Mutating a nanobody against a CPCC domain protein

The target is a cysteine-rich CPCC domain-containing protein from Myxococcales, and the sequence shown may be just one domain of it. Its binding site combines a largely nonpolar helical surface with an aspartate-rich loop.

Target sequence: MARRRRTYQREHREDDRRSPEETALLREHAERRRAFEDALEASNTLHGKELCPCCGLPTLTSRGDYETCVVCLWEDAGGEGDPRRVAPPNYVSLERARIAVAAHLRAYEAVHGGLLRGGVDPLVRAIKRFEGRLSRAEAALDRDDFAANLAQILSA

Starting nanobody: QVQLVESGGGLVQAGGSLRLSCAASGFTSRIRYAYWYRQAPGKEREWVAAIDVGTGYSRYADSVKGRFTISRDNAKNTVYLQMNSLKPEDTAVYYCNVFAILALGEYEFYWGQGTQVTVSA

The two are predicted to dock like this:
Amino acid sequence: MARRRRTYQREHREDDRRSPEETALLREHAERRRAFEDALEASNTLHGKELCPCCGLPTLTSRGDYETCVVCLWEDAGGEGDPRRVAPPNYVSLERARIAVAAHLRAYEAVHGGLLRGGVDPLVRAIKRFEGRLSRAEAALDRDDFAANLAQILSA
Amino acid sequence: QVQLVESGGGLVQAGGSLRLSCAASGFTSRIRYAYWYRQAPGKEREWVAAIDVGTGYSRYADSVKGRFTISRDNAKNTVYLQMNSLKPEDTAVYYCNVFAILALGEYEFYWGQGTQVTVSA
Repeated sequence: MARRRRTYQREHREDDRRSPEETALLREHAERRRAFEDALEASNTLHGKELCPCCGLPTLTSRGDYETCVVCLWEDAGGEGDPRRVAPPNYVSLERARIAVAAHLRAYEAVHGGLLRGGVDPLVRAIKRFEGRLSRAEAALDRDDFAANLAQILSA
Repeated sequence: QVQLVESGGGLVQAGGSLRLSCAASGFTSRIRYAYWYRQAPGKEREWVAAIDVGTGYSRYADSVKGRFTISRDNAKNTVYLQMNSLKPEDTAVYYCNVFAILALGEYEFYWGQGTQVTVSA
């Protein structure tokens, strides 16, 4: 059983201490990202999507443009070379964010089944529909509960 | 102070029923998912059922499908496991587990202390 809570006020590099559970969650992040990469490559549709470095889902249009992932709220500044660095814009390290998001996606999939059960194309279409609703102010991102954003995507 | 309290366990004859409760208190975050697990003597803990607390969508392990039902009462912040047609193989300590979502980089994951279910032949 694990509970994680962090607040960071200035730039620094976190210690490399990890529990076995956190190590497993990081492994799941990598596996999920690889599965989505493989699924996009195998698709007959040009999706125009890049994988978010935090959640591994196809939520970005390009890398390094400070685009906000609509699933996990990570703002992508592009760099993945120091995953323990805590700095703007997110003020949480990529490693910590990956762990928390991987825990959420594991919990989601235990209830709803895998995000690739119907293939990648339906998920990308759902993401694009939600992006359209955001641009028309017919929906809003939930900054305090990123799980609500995935639920909004999949219910639209 | 966060608490999960399981109740409703006990001794029952095969073919009988029990209803487990998991009452949650002291949470400041939204509980998003809840789960029941069980652990029989000498075995690893295994997943039994899961529910999306917001929507009510639920899933079950194959070994309990059709016999067990997970449900919730959001007003009471409580999750239930209705166990019907109980078999001696269902004998275990049953654990409630909840997952709550916070901000980016933060989550909460809590376990109850467990409640014993014993099914006699």

Structures and binding outcomes here all come from computer models, not measurements. Residues are numbered sequentially along each chain, without an antibody numbering scheme. Every mutation is in the binder, and each design is built from and compared with the running best, initially the starting nanobody.

Q: What do Y33D in CDR1 and D52Y in CDR2 do?

A: They are predicted to weaken binding greatly. Binder Y33 had hydrogen-bonded to target H104 and rested against target A107, Y108 and V111, while binder D52 had hydrogen-bonded to target H112. The variant has no reliable pose, but a short, charged aspartate seems a poor substitute for a ring on that nonpolar patch.

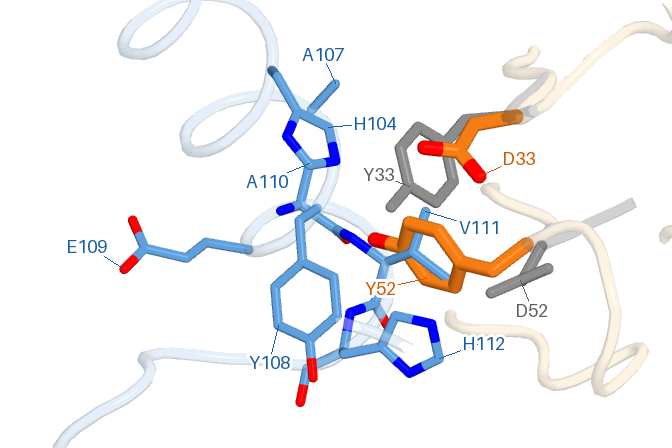
Y33D and D52Y are overlaid on the earlier pose near target H104, V111 and H112, with old side chains gray, new ones orange and target residues blue. These views use one predicted model apiece and draw its polar contacts as dashes; the text goes by what most predictions agree on, which may be fewer bonds.

Q: How does Y33K fare alongside G105I in CDR3?

A: Computed binding drops sharply, and the model cannot place the binder confidently. Lysine also replaces the binder's Y33 ring with a charge. Binder G105 had only grazed target V92, R96, A97 and A100, and the role of isoleucine there cannot be separated out.

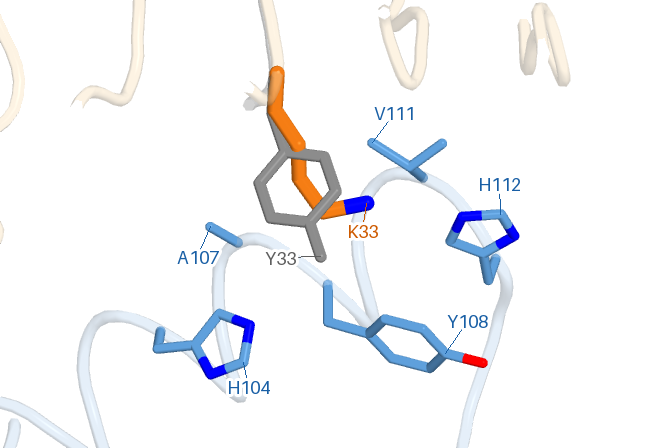
Y33K is overlaid on the earlier pose beside target H104, A107, Y108 and V111.

Q: What follows from A103Y and L104R, both in CDR3?

A: The pair is predicted to be beneficial and enters the running best. Binder L104 had nestled against target W74, V92 and A97. The pose now shifts, and binder R104 makes a backbone hydrogen bond with target D144, which binder I101 also reaches and Y103 only brushes. Closer engagement of this acidic loop may outweigh the lost hydrogen bond between binder Y33 and target H104.

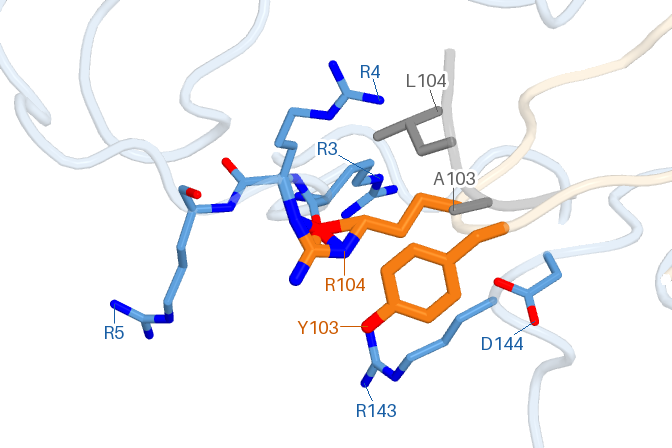
L104R and A103Y appear near target R143 and D144, with the old binder overlaid on the new pose.

Q: What about F99V and Y107F in CDR3?

A: Together they are predicted to be severely damaging, and no dependable pose emerges. Binder F99 had covered target A103, H104 and A107, and binder Y107 had covered target A100, A103 and H104. Valine may be too small for this stretch of helix, though the missing tyrosine hydroxyl could also matter.

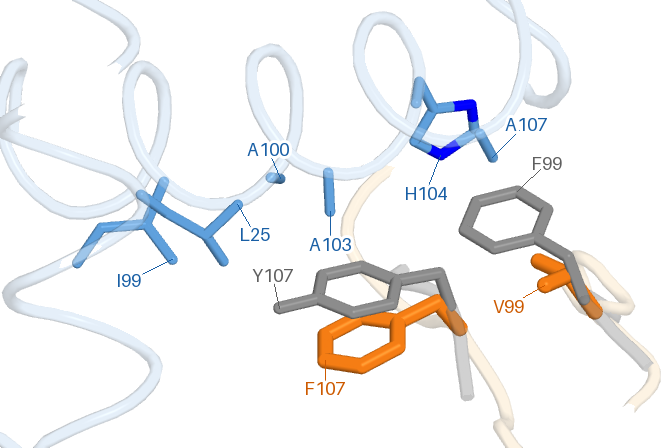
Y107F and F99V are overlaid on the earlier pose by target A100, A103, H104 and A107.

Q: How does CDR1 respond to R32F and Y33I?

A: The modelled interface deteriorates. Binder F32 finds nonpolar contacts with target A107, Y108 and A147 but gives up arginine's salt bridge to target D145. Binder I33 falls short of target Y108, and binder Y35 loses its hydrogen bond to the target A107 backbone. The new packing apparently cannot repay these losses.

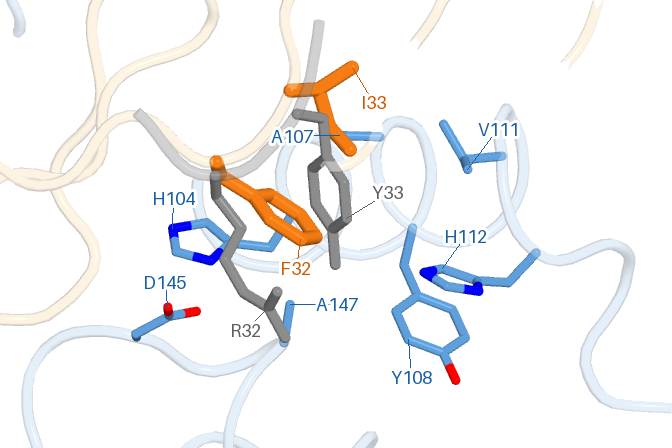
Y33I and R32F are shown with target A107, Y108, V111 and D145.

Q: What if Y33I is paired with Y35R, also in CDR1?

A: The combination is predicted to be highly deleterious, leaving the pose uncertain. Besides its backbone hydrogen bond, binder Y35 had leaned against target A110 and V111. Removing both tyrosines and bringing a charge to that nonpolar surface plausibly disrupts the fit.

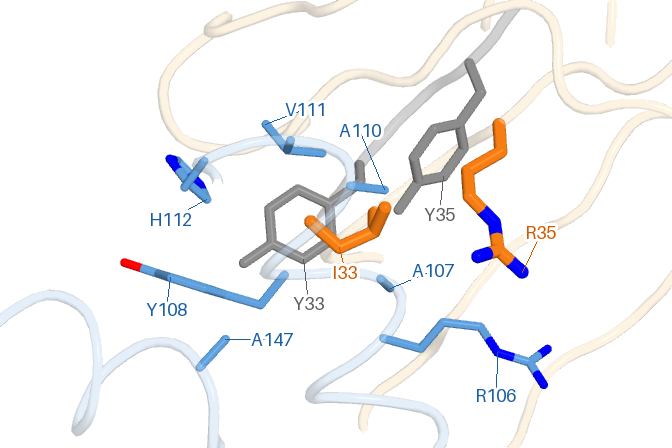
Y35R and Y33I are shown beside target A107, A110 and V111.

Q: What happens with R32Y and D52Y?

A: Computed binding goes down steeply. Binder Y32 touches target D145 but cannot form a salt bridge. Binder Y52 only skims target H112, where aspartate had made a hydrogen bond. Both rings thus replace specific polar interactions, a likely source of the decline.

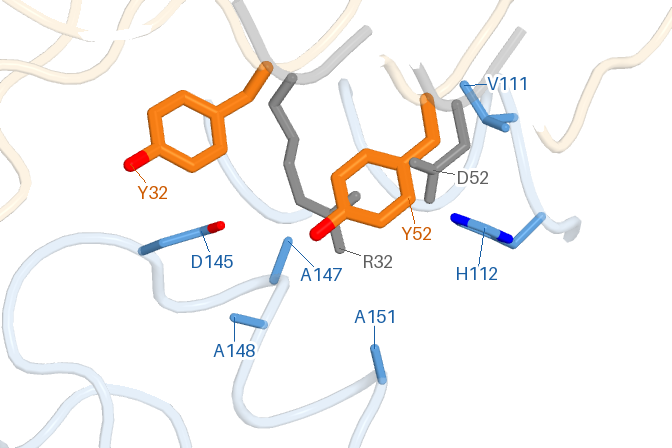
D52Y and R32Y are shown with target V111, H112 and D145.

Q: What comes of A50I in CDR2 with G105F?

A: They are predicted to strengthen binding, and both join the running best. Binder I50 adds target A110 to alanine's contact with target V111. Binder G105 had offered backbone hydrogen bonds to target H104 and D144. In a shifted pose, F105 instead settles among target C54, W74, V92, A97 and V101. Filling this hydrophobic pocket probably helps, though either mutation could contribute.

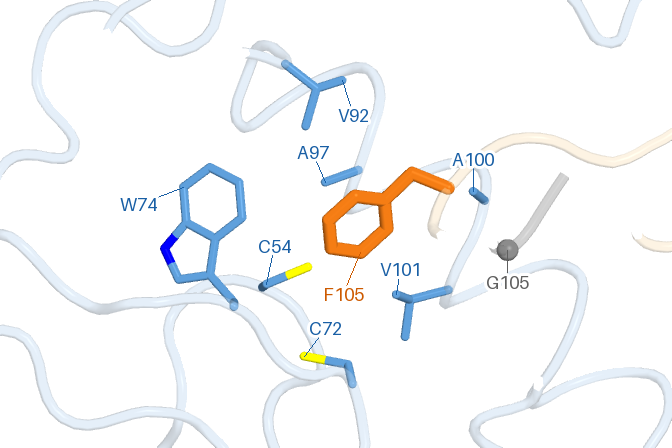
G105F is shown among target C54, W74, V92, A97 and V101.

Q: How do R30S in CDR1 and F105V compare?

A: The modelled interface deteriorates badly. Binder R30 had formed salt bridges with target D142 and D145, whereas serine makes no lasting contact. Binder V105 stays by target W74, V92 and A97 but misses target C54 and V101. Lost charge pairing and a less filled pocket are both plausible causes.

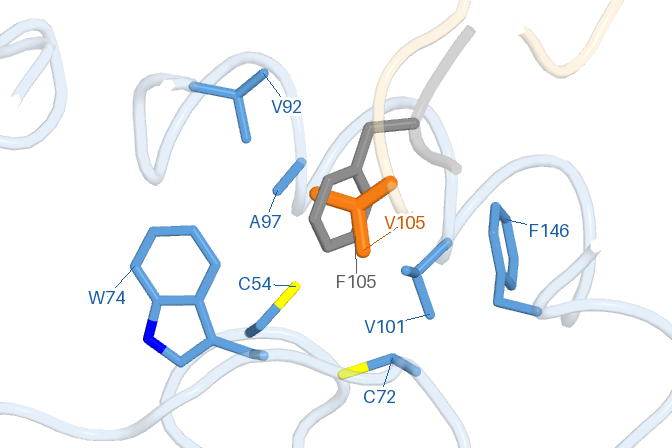
F105V is shown with target C54, W74, V92 and V101.

Q: What does R59P in CDR2 do alone?

A: It is predicted to weaken binding substantially. Proline still touches target V111 but cannot donate arginine's hydrogen bond to the target A110 backbone. The links from binder D52 to target H112 and binder R30 to target D142 also disappear, suggesting a disturbance that spreads beyond the mutated position.

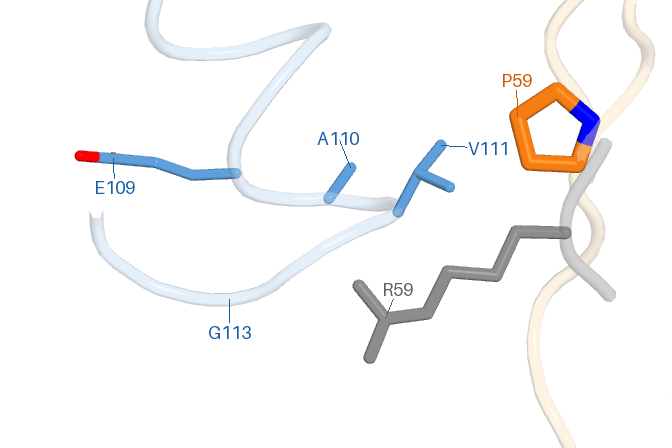
R59P is shown next to target A110 and V111.

Q: What is the effect of the reversion Y103A?

A: It is predicted to be advantageous and is carried forward. Either side chain makes only glancing contact with target D144, and binder R104 and F105 actually lose contacts with target L73 and C54, respectively. The contacts do not explain the gain, but it suggests that L104R drove the earlier paired improvement.

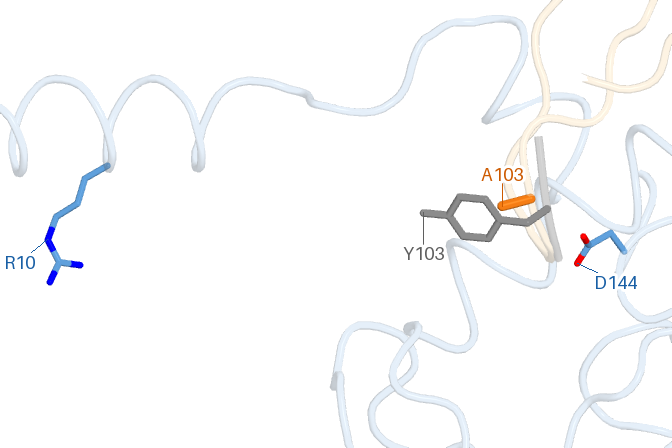
Y103A is shown near target R10 and D144.

Q: How does Y57F in CDR2 fare with A103Y?

A: Computed binding goes down. Binder F57 lies against target H112 just as tyrosine did, and binder Y103 hardly reaches target R4 and D144. The contacts show no clear cause. Since alanine is favored at binder position 103, the decline need not come from Y57F.

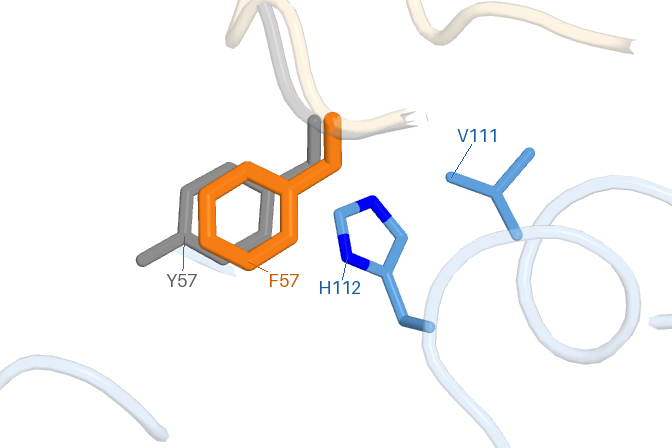
Y57F is shown beside target V111 and H112.

Q: What results from Y57R and R104P?

A: The pair is predicted to be deleterious. Binder R57 keeps contact with target H112 and adds target V111. Binder R104, despite the like charge of nearby target R143, had made a backbone hydrogen bond with target D144 and pressed against target F146. Proline does neither, so a looser hold on this region may be responsible.

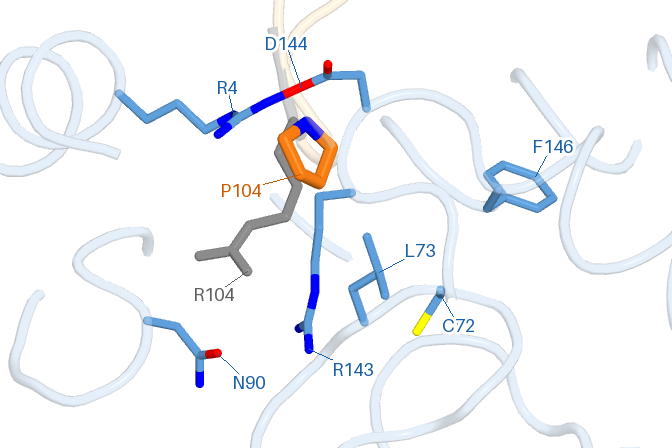
R104P is shown with target R143, D144 and F146.

Q: What does Y33V do by itself?

A: It is predicted to weaken binding. Binder Y33 had spanned target A107, Y108 and V111, but valine reaches only target A107. Being nonpolar is apparently not enough here without the ring's reach.

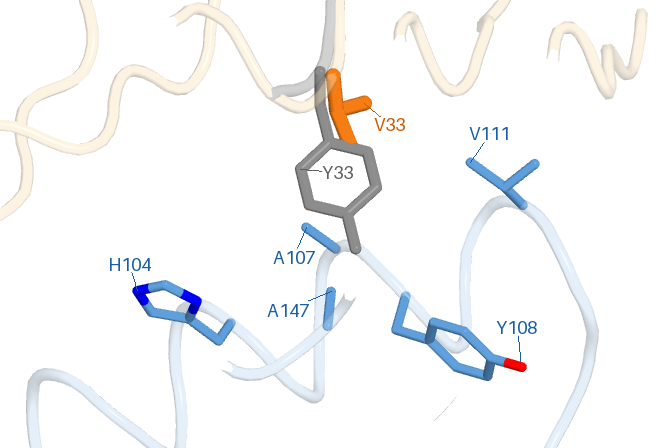
Y33V is shown against target A107, Y108 and V111.

Q: What about I50A with Y57V?

A: These mutations are predicted to be strongly damaging. Binder A50 loses target A110, while binder V57 touches target V111 as well as H112. Binder Y35 even regains its hydrogen bond to the target A107 backbone. Smaller side chains may cover the helix end less well, but the contacts hardly account for so large a drop.

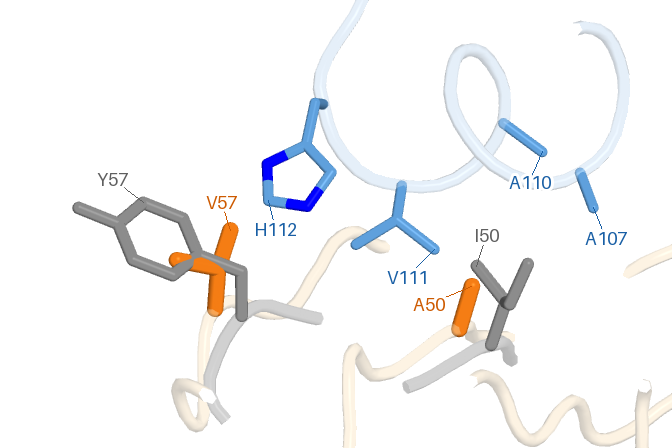
I50A and Y57V are shown with target A110, V111 and H112.

The best design overall carries A50I, L104R and G105F. It is predicted to bind far better than the start, with a confidently modelled interface.

Final nanobody: QVQLVESGGGLVQAGGSLRLSCAASGFTSRIRYAYWYRQAPGKEREWVAIIDVGTGYSRYADSVKGRFTISRDNAKNTVYLQMNSLKPEDTAVYYCNVFAILARFEYEFYWGQGTQVTVSA

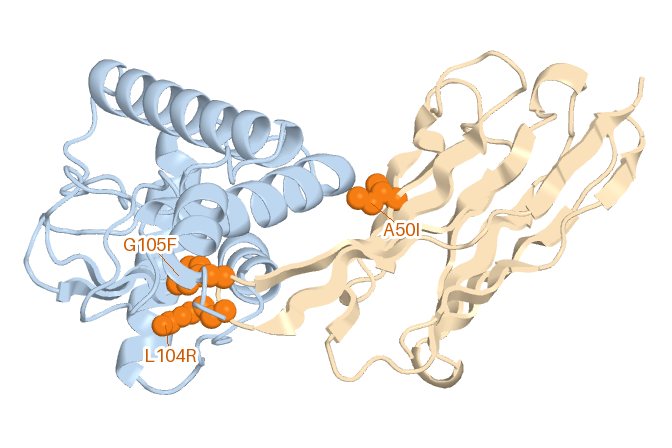
The final complex shows the target in pale blue, the binder in pale orange and the side chains that differ from the start as orange spheres.

The predictions favor broad nonpolar coverage of the target's helical surface. Binder Y33 spans target A107, Y108 and V111, binder F99 and Y107 cover the stretch from target I99 to H104, and binder I50 and Y57 meet the helix end. A large hydrophobic side chain, binder F105, suits the pocket around target W74, V92 and V101.

They also favor polar partners around that core: binder R30 and R32 for target D142 and D145, binder R104 alongside target D144, binder D52 for target H112, and binder R59 for the target A110 and V111 backbone. Support is most direct for binder Y33, R59 and a small alanine at 103, since the other positions change only in pairs. The models argue against shrinking the aromatic contacts, placing charges on the nonpolar patch, trading salt bridges for rings, and putting proline at binder position 59 or, less certainly, 104.